The target is a Uma2 family endonuclease from Chloroflexota. Its binding site spans a helix rich in basic residues and neighbouring strands with aromatic, aliphatic and acidic side chains.

Target sequence: MVDTLTTQMTAAEFFELPETNQPTQLIDGELIVAASPIPYHQELSGNFFIGVKGIIPNGKVYFSPLDLYLDDANVPQPDLIWVAADGRCLITPKRFEGPPELIIEILSPGTARVDKIRKYRLYERHGVSEYWIVNAEERYVEVFTLVDGRYSLYGVFDEETPLTSPRLGATLDLKAIFT

Starting minibinder, 94 residues: MSLLEYVKEVFGLNEEQLKIVKQIVEKVDKRYDELKKNPNMTYEEMVEQLEDEVYDWLKDALKKLGVKKRDKFLRRAAEFAAESRVYDRWEASQ

This is the structural model for those sequences.
């Protein structure tokens, strides 16, 4: 059977690590070090930032690199977050703390399977209201929303089907995003 | 949320058509219990094996229903079903 994680690190220990240029996250007590994103991922992040910033009703949009403290075993680095003005996510001098109202993750061909489901369950149990999973290669977005503490698929959107977001109350044209 | 909700939304299945997919959910559970008995199989290998099997089961089921859909959604649905079930059961055993 699959063994449990062999290394368990706390968020406190994670924040004491030396600074690095490599993307790092703490997921279920496991330190995950990733390669730098490919240029298309950077381009998509920028396009999503511009698009989402133009439609948020309040608050601010941030993009990686950023540390999102969720609990003692979990400090993900989501690609983009929306921190609503009346939401539960706190902006501190060094990091973000608590669930943002929207998280956007842009997946590339090299993204590990475990990262996909671990983050999905992590954001779900912490109450992130809306979660977008972007498939960069196939050029579509899955939008999940919380219903009674569990994610439900709100819709799947692509360049032919403008993205609608219940939490933002707005539509985003994906043709401009997936150039 | 489950494979049933994903398949219903993505492939536009009605309740009668979903009965076939519900059988697949039961097969996923049974197959996971069989796979976890193999001490030489890693978590990742088990997920990959189950995803491939679910993909074939979904493809066959949708073909029987006359539903055509791009392969990318079939693969994604299978991936979601396999890993979410394996992870939930693995996490519960910690």
């Amino acid at each position: 059977m699959v063994d449990t994680l062999t290394t368990q690190m706390t968020a406190a220990e994670f924040f004491e690590l030396p600074e690095t240029n490599q993307p790092t996250q703490l997921i279920d007590g496991e330190l995950i070090v990733a390669a730098s994103p490919i240029p298309y991922h950077q381009e998509l992040s920028g396009n999503f930032f511009i698009g989402v910033k133009g439609i948020i009703p309040n608050g601010k949009v941030y993009f990686s690199p950023l540390d999102l403290y969720l609990d003692d075993a979990n400090v993900p680095q989501p690609d983009l977050i929306w921190v609503a003005a009346d939401g539960r996510c706190l902006i501190t001098p060094k990091r973000f703390e608590g669930p943002p109202e929207l998280i956007i993750e842009i997946l590339s061909p090299g993204t590990a399977r475990v990262d996909k489901i671990r983050k999905y369950r992590l954001y779900e149990r912490h109450g992130v209201s809306e979660y977008w999973i972007v498939n960069a290669e196939e050029r579509y977005v899955e939008v999940f929303t919380l219903v009674d503490g569990r994610y439900s698929l709100y819709g799947v959107f692509d360049e032919e089907t403008p993205l609608t977001s219940p939490r933002l109350g707005a539509t985003l044209d994906l043709k401009a995003i997936f150039t | 949320m489950s494979l049933l909700e994903y398949v219903k939304e993505v492939f536009g299945l009605n309740e009668e058509q979903l009965k076939i997919v519900k059988q697949i959910v039961e097969k996923v559970d049974k197959r996971y219990d069989e796979l976890k008995k193999n001490p030489n199989m890693t978590y990742e290998e088990m997920v990959e094996q189950l995803e491939d099997e679910v993909y074939d089961w979904l493809k066959d089921a949708l073909k029987k229903l006359g539903v055509k859909k791009r392969d990318k959604f079939l693969r994604r649905a299978a991936e979601f079903a396999a890993e979410s079930r394996v992870y939930d059961r693995w996490e519960a055993s910690q």

The target's helix carried R113, K116, R118 and R121 among the more hydrophobic V114, I117 and Y120, while its strands offered Y140, E142, F144, L153 and V156. The binder's fourth helix reached both regions, with its first helix mainly against the strands and its third near R113. Residues numbered above 100 are the target's, and lower numbers are the binder's unless stated otherwise. All structures and effects here were computed by evaluating modelled interfaces, and none was measured.

The first round mutated E to G at position 5 and E to D at position 9, both in the first helix, and was predicted to destabilize the complex. E5 had only brushed S152, but E9 had rested against L153, which the shorter aspartate hardly reached. Lost reach or glycine's poor helix propensity could have been responsible. The starting design remained the running best.

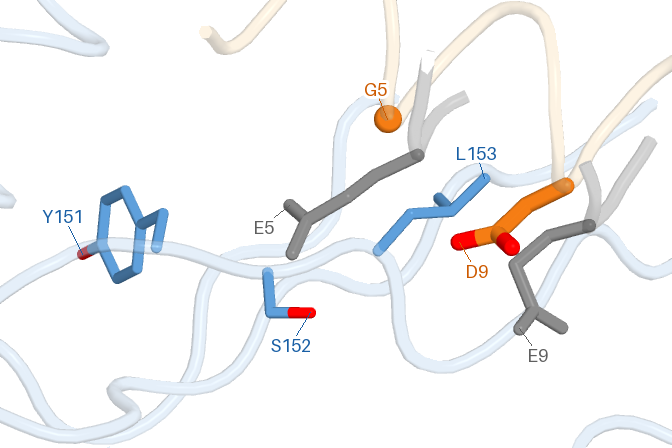
E to G at position 5 and E to D at position 9 near target S152 and L153, with old side chains gray, new ones orange and target residues blue. These views use one predicted model apiece and draw its polar contacts as dashes; a bond that most other predictions lack is treated as absent in the text.

Mutating F to L at position 80, in the fourth helix, left predicted stability about the same. The ring had lain against Y120, whereas leucine found no lasting partner. New contacts elsewhere, including V10 with V156, may have compensated. The mutation was not kept.

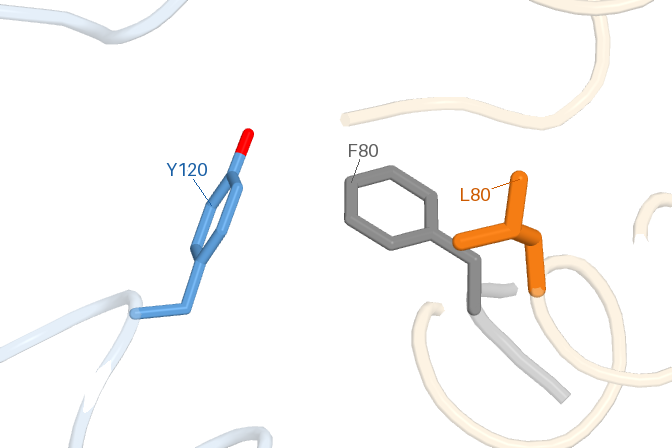
F to L at position 80, beside target Y120.

K to H at position 72, in the same helix, also made little predicted difference and was set aside. Lysine had touched E138 and Y140 and hydrogen-bonded to the E138 backbone. Histidine let go of Y140 but still touched and hydrogen-bonded to E138, apparently an adequate substitute.

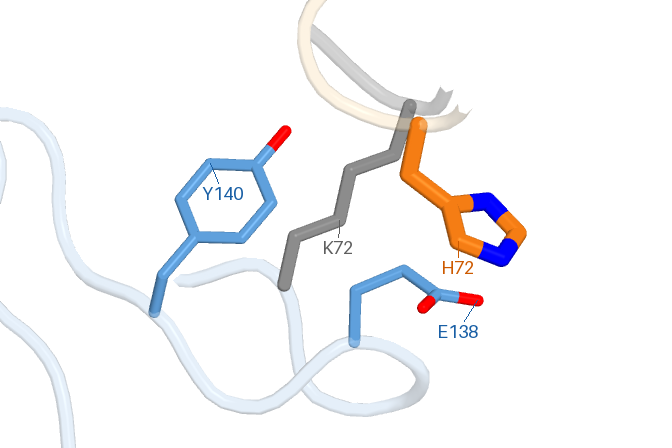
K to H at position 72, with target E138 and Y140.

Further along that helix, S to T at position 84 was predicted to stabilize the complex greatly, and it became the running best. Both side chains only grazed I117 and R121, so local contacts did not explain the gain. Elsewhere, Y43 and E44 settled against R113, and E44 hydrogen-bonded to its backbone. Threonine's extra methyl group may have adjusted how the helices sat on the target.

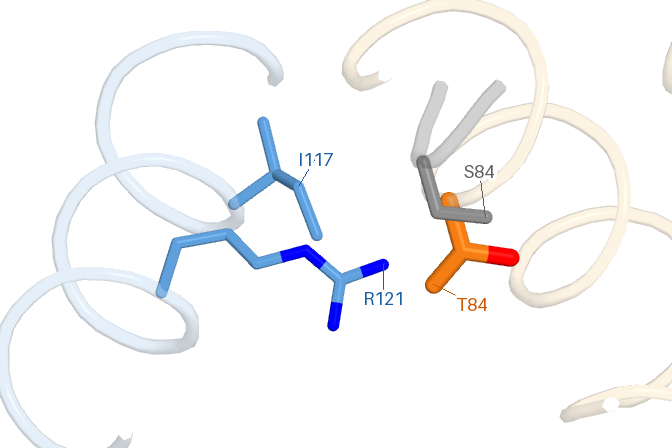
S to T at position 84, near target I117 and R121.

The next round changed T to L at position 84, which was predicted to destabilize the complex. Leucine made fuller contact, reaching I117 and Y120, but Y43 left R113 and E44 lost a hydrogen bond to the V114 backbone. Added bulk perhaps improved local packing at the third helix's expense. Threonine stayed.

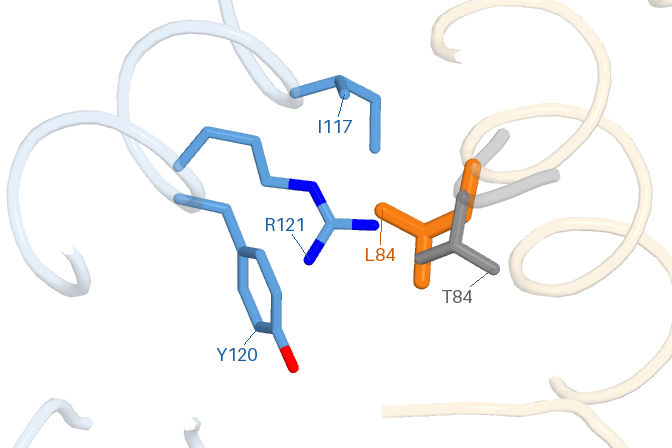
T to L at position 84, with target I117, Y120 and R121.

Together, F to I at position 80 and D to Y at position 88 were predicted to destabilize the complex and were dropped. In the running best, F80 lay against Y120 and F144, and D88 formed a salt bridge with R121. Neither replacement held on to the target, so the fourth helix lost both aromatic packing and a charge pair, and either could have mattered.

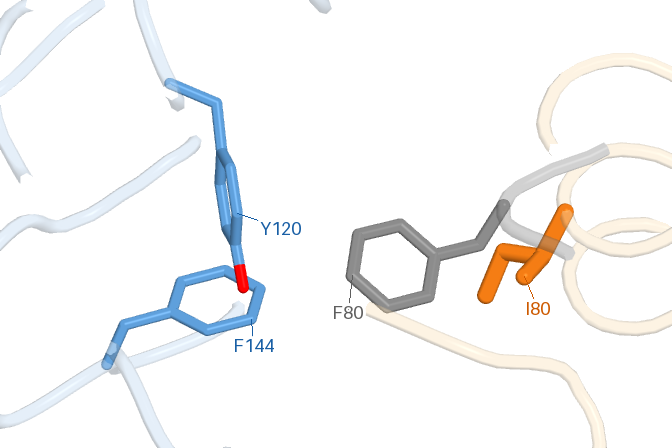
F to I at position 80, with target Y120 and F144.

Pairing E to I at position 83 with D to S at position 88 likewise destabilized the modelled complex. Isoleucine traded a salt bridge with K116 for packing against R113 and I117, while serine scarcely reached R121. Removing two acids that faced a basic helix was a plausible cost, though their shares could not be separated. Neither mutation was retained.

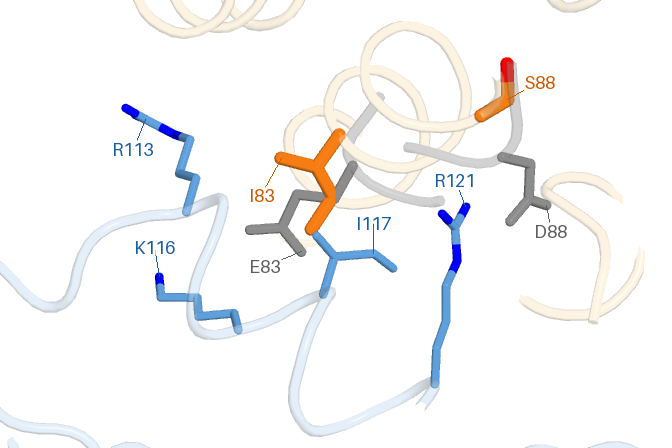
E to I at position 83 and D to S at position 88, with target R113, K116, I117 and R121.

In a binder loop, R to K at position 70 was predicted to be roughly neutral and was not adopted. Arginine had no steady partner in the running best, and lysine formed a salt bridge with D158. Charge pairs on loops often earn little, since they compete with water and restrict flexible side chains.

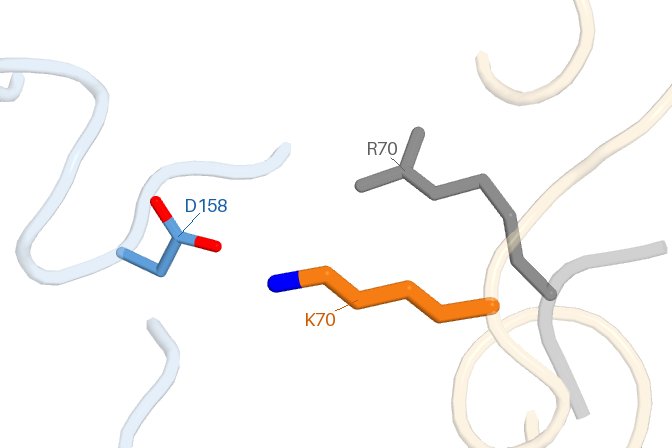
R to K at position 70, beside target D158.

Y to L at position 87, in the fourth helix, was predicted to destabilize the complex severely. Tyrosine had spread across V114, I117, R118 and R121, while leucine kept only I117 and R121. E44 also lost its hydrogen bonds to the target backbone. A broad ring probably suited this patch because it could cover both aliphatic and arginine side chains, and tyrosine remained.

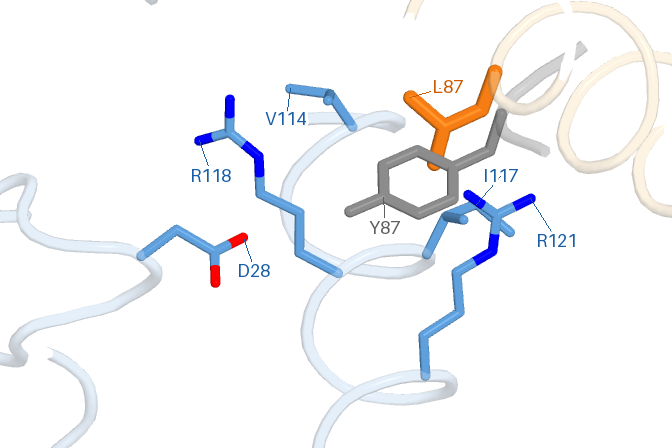
Y to L at position 87, with target V114, I117, R118 and R121.

A round combining E to D at position 51, in the third helix, with K to Q at position 72 was predicted to destabilize the complex and was discarded. Aspartate preserved the salt bridge to R113. Glutamine touched E138 and Y140 but lacked lysine's hydrogen bond to the E138 backbone. Y43 and E79 also lost interactions with R113, and neither mutation could be singled out.

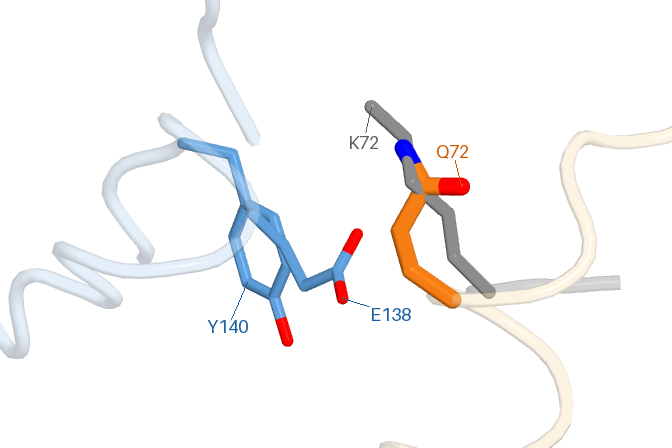
K to Q at position 72, with target E138 and Y140.

F to Y at position 80 strongly destabilized the predicted complex. The ring left Y120 and F144 for E142, to which it hydrogen-bonded, and Y6 lost its packing against E142. Leucine had earlier given up Y120 at little cost, albeit before T84 was present, so lost packing alone seemed an incomplete explanation. The hydroxyl may have drawn the ring into a disruptive position. Phenylalanine was retained.

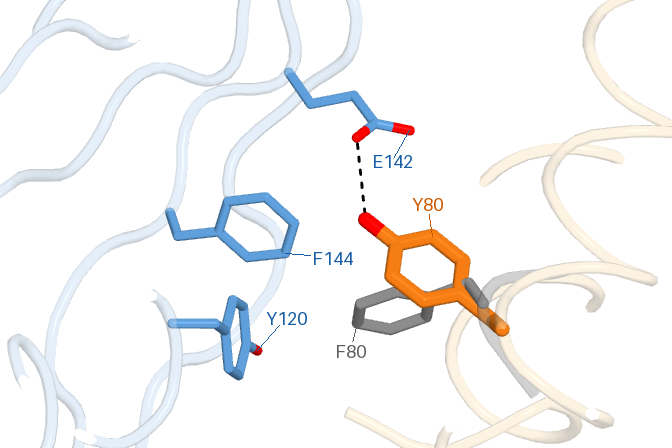
F to Y at position 80, with target Y120, E142 and F144.

Mutating Y to E at position 87 was predicted to destabilize the complex greatly and was rejected. Of tyrosine's partners, glutamate kept only I117, and it formed no salt bridge with the nearby arginines. Taken with the leucine result, this suggested that the patch rewarded a broad aromatic surface over opposite charge or hydrophobicity alone.

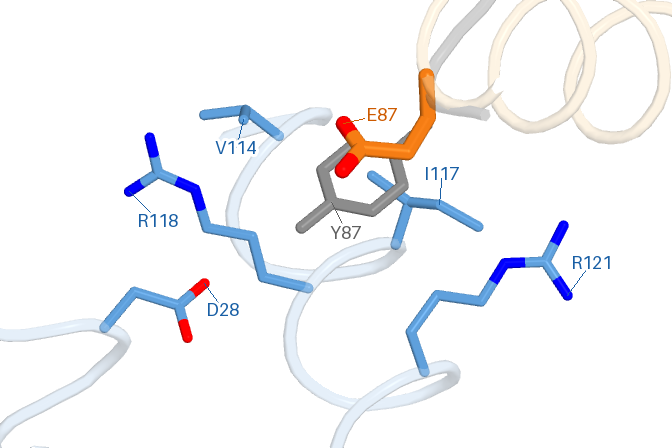
Y to E at position 87, with target V114, I117, R118 and R121.

E to M at position 9 came with E to L at position 44, and the pair was predicted to destabilize the complex. Methionine added Y154 to the existing contacts with L153 and G155. Leucine still touched R113 but gave up glutamate's salt bridge to it, its contact with A112 and its hydrogen bonds to the R113 and V114 backbone. That polar loss seemed the likelier cause, though it was not tested alone. Both glutamates stayed.

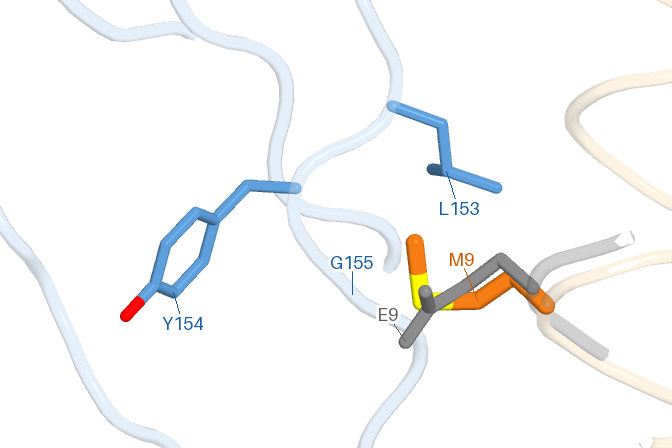
E to M at position 9, with target L153, Y154 and G155.

In the fourth helix, F to V at position 73 destabilized the computed complex and was not carried forward. Phenylalanine had rested on Y140 and V156, and valine made no lasting contact. It was probably too short to cover this hydrophobic patch on the strands.

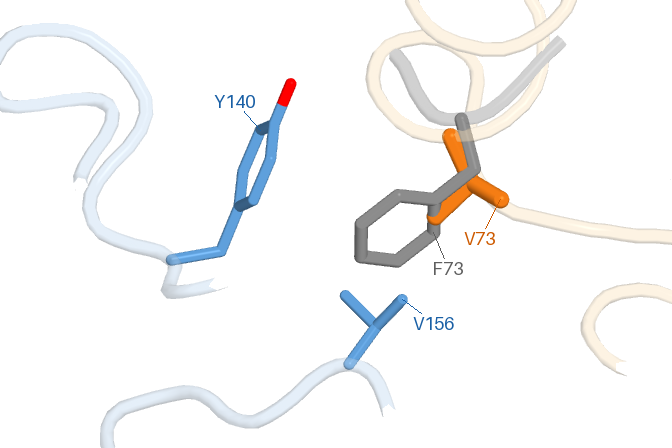
F to V at position 73, with target Y140 and V156.

Y to L at position 43, in the third helix, and E to K at position 91, in the fourth, were together predicted to stabilize the complex, giving a new running best. Tyrosine had touched R113, V114 and I117, whereas leucine touched only V114. Neither residue at position 91 engaged the target steadily. E48 and E79 gained packing against R113, and V10 against V156. The smaller leucine may have let neighbours settle around R113, but an indirect contribution from lysine remained possible.

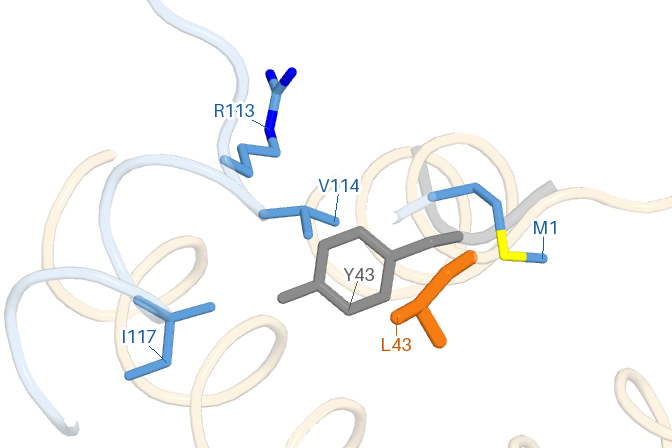
Y to L at position 43, with target R113, V114 and I117.

Predicted stability hardly moved with V to A at position 47 and R to K at position 70, and neither was kept. In the third helix, alanine touched R113 as valine had, while the loop lysine only brushed D158. Valine's extra bulk appeared dispensable.

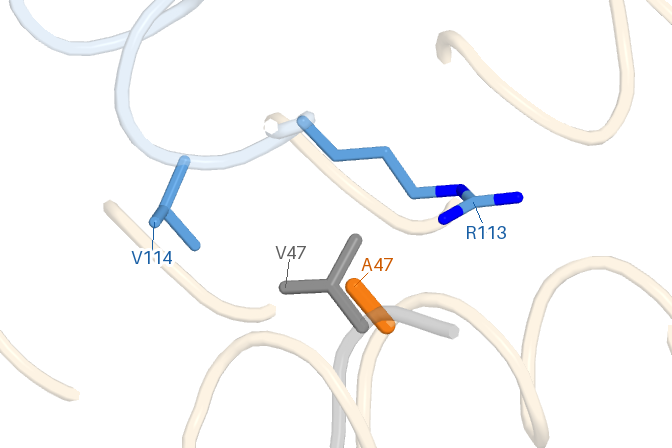
V to A at position 47, near target R113 and V114.

K to L at position 72 was predicted neither to stabilize nor to destabilize the complex appreciably, so lysine stayed. Leucine preserved the packing against E138 and Y140 without the backbone hydrogen bond. This suggested that neither that bond nor lysine's charge was essential.

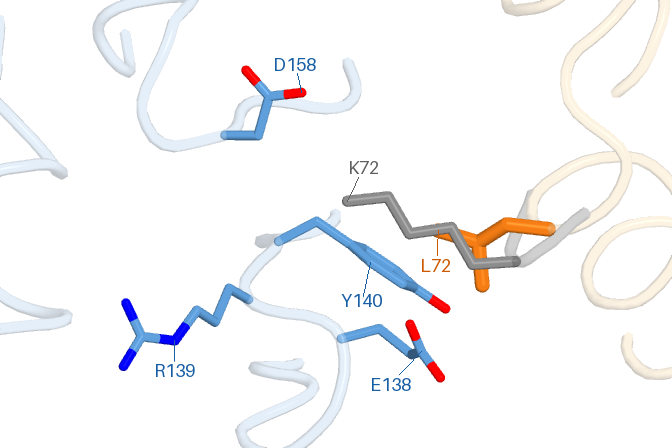
K to L at position 72, with target E138 and Y140.

The best design overall carried Y to L at position 43, S to T at position 84 and E to K at position 91. Its interface was modelled with confidence, and its complex was predicted to be far more stable than the starting one.

Final sequence: MSLLEYVKEVFGLNEEQLKIVKQIVEKVDKRYDELKKNPNMTLEEMVEQLEDEVYDWLKDALKKLGVKKRDKFLRRAAEFAAETRVYDRWKASQ

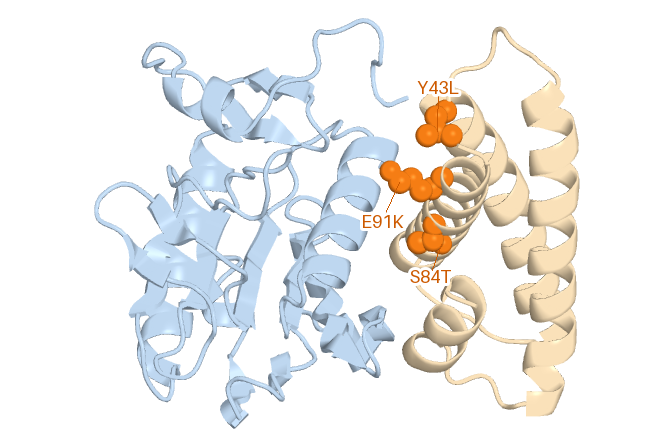
The whole final complex, with the target pale blue, the binder pale orange and side chains that differ from the start as orange spheres.

Against this target, the predictions favored a binder that met the basic helix with both acids and broad packing. E44, E48 and E51 paired with R113, E79 with K116 and D88 with R121, while E44 also held the target backbone. The tyrosine at position 87 covered I117, R118 and R121, and both replacements fared much worse. Threonine at position 84 outperformed smaller serine and larger leucine. Leucine at position 43 was favored in combination with lysine at position 91.

Toward the strands, the predictions favored phenylalanine at position 73 over Y140 and V156, with Y6 and R76, neither of them varied, engaging E142. Position 80 suited phenylalanine and, in the starting design, tolerated leucine. Positions 47, 70 and 72 allowed some variety. The models argued against adding a hydroxyl at position 80, shrinking the rings at positions 73 and 87, and combinations that removed acids facing the basic helix, even when a replacement made new contacts.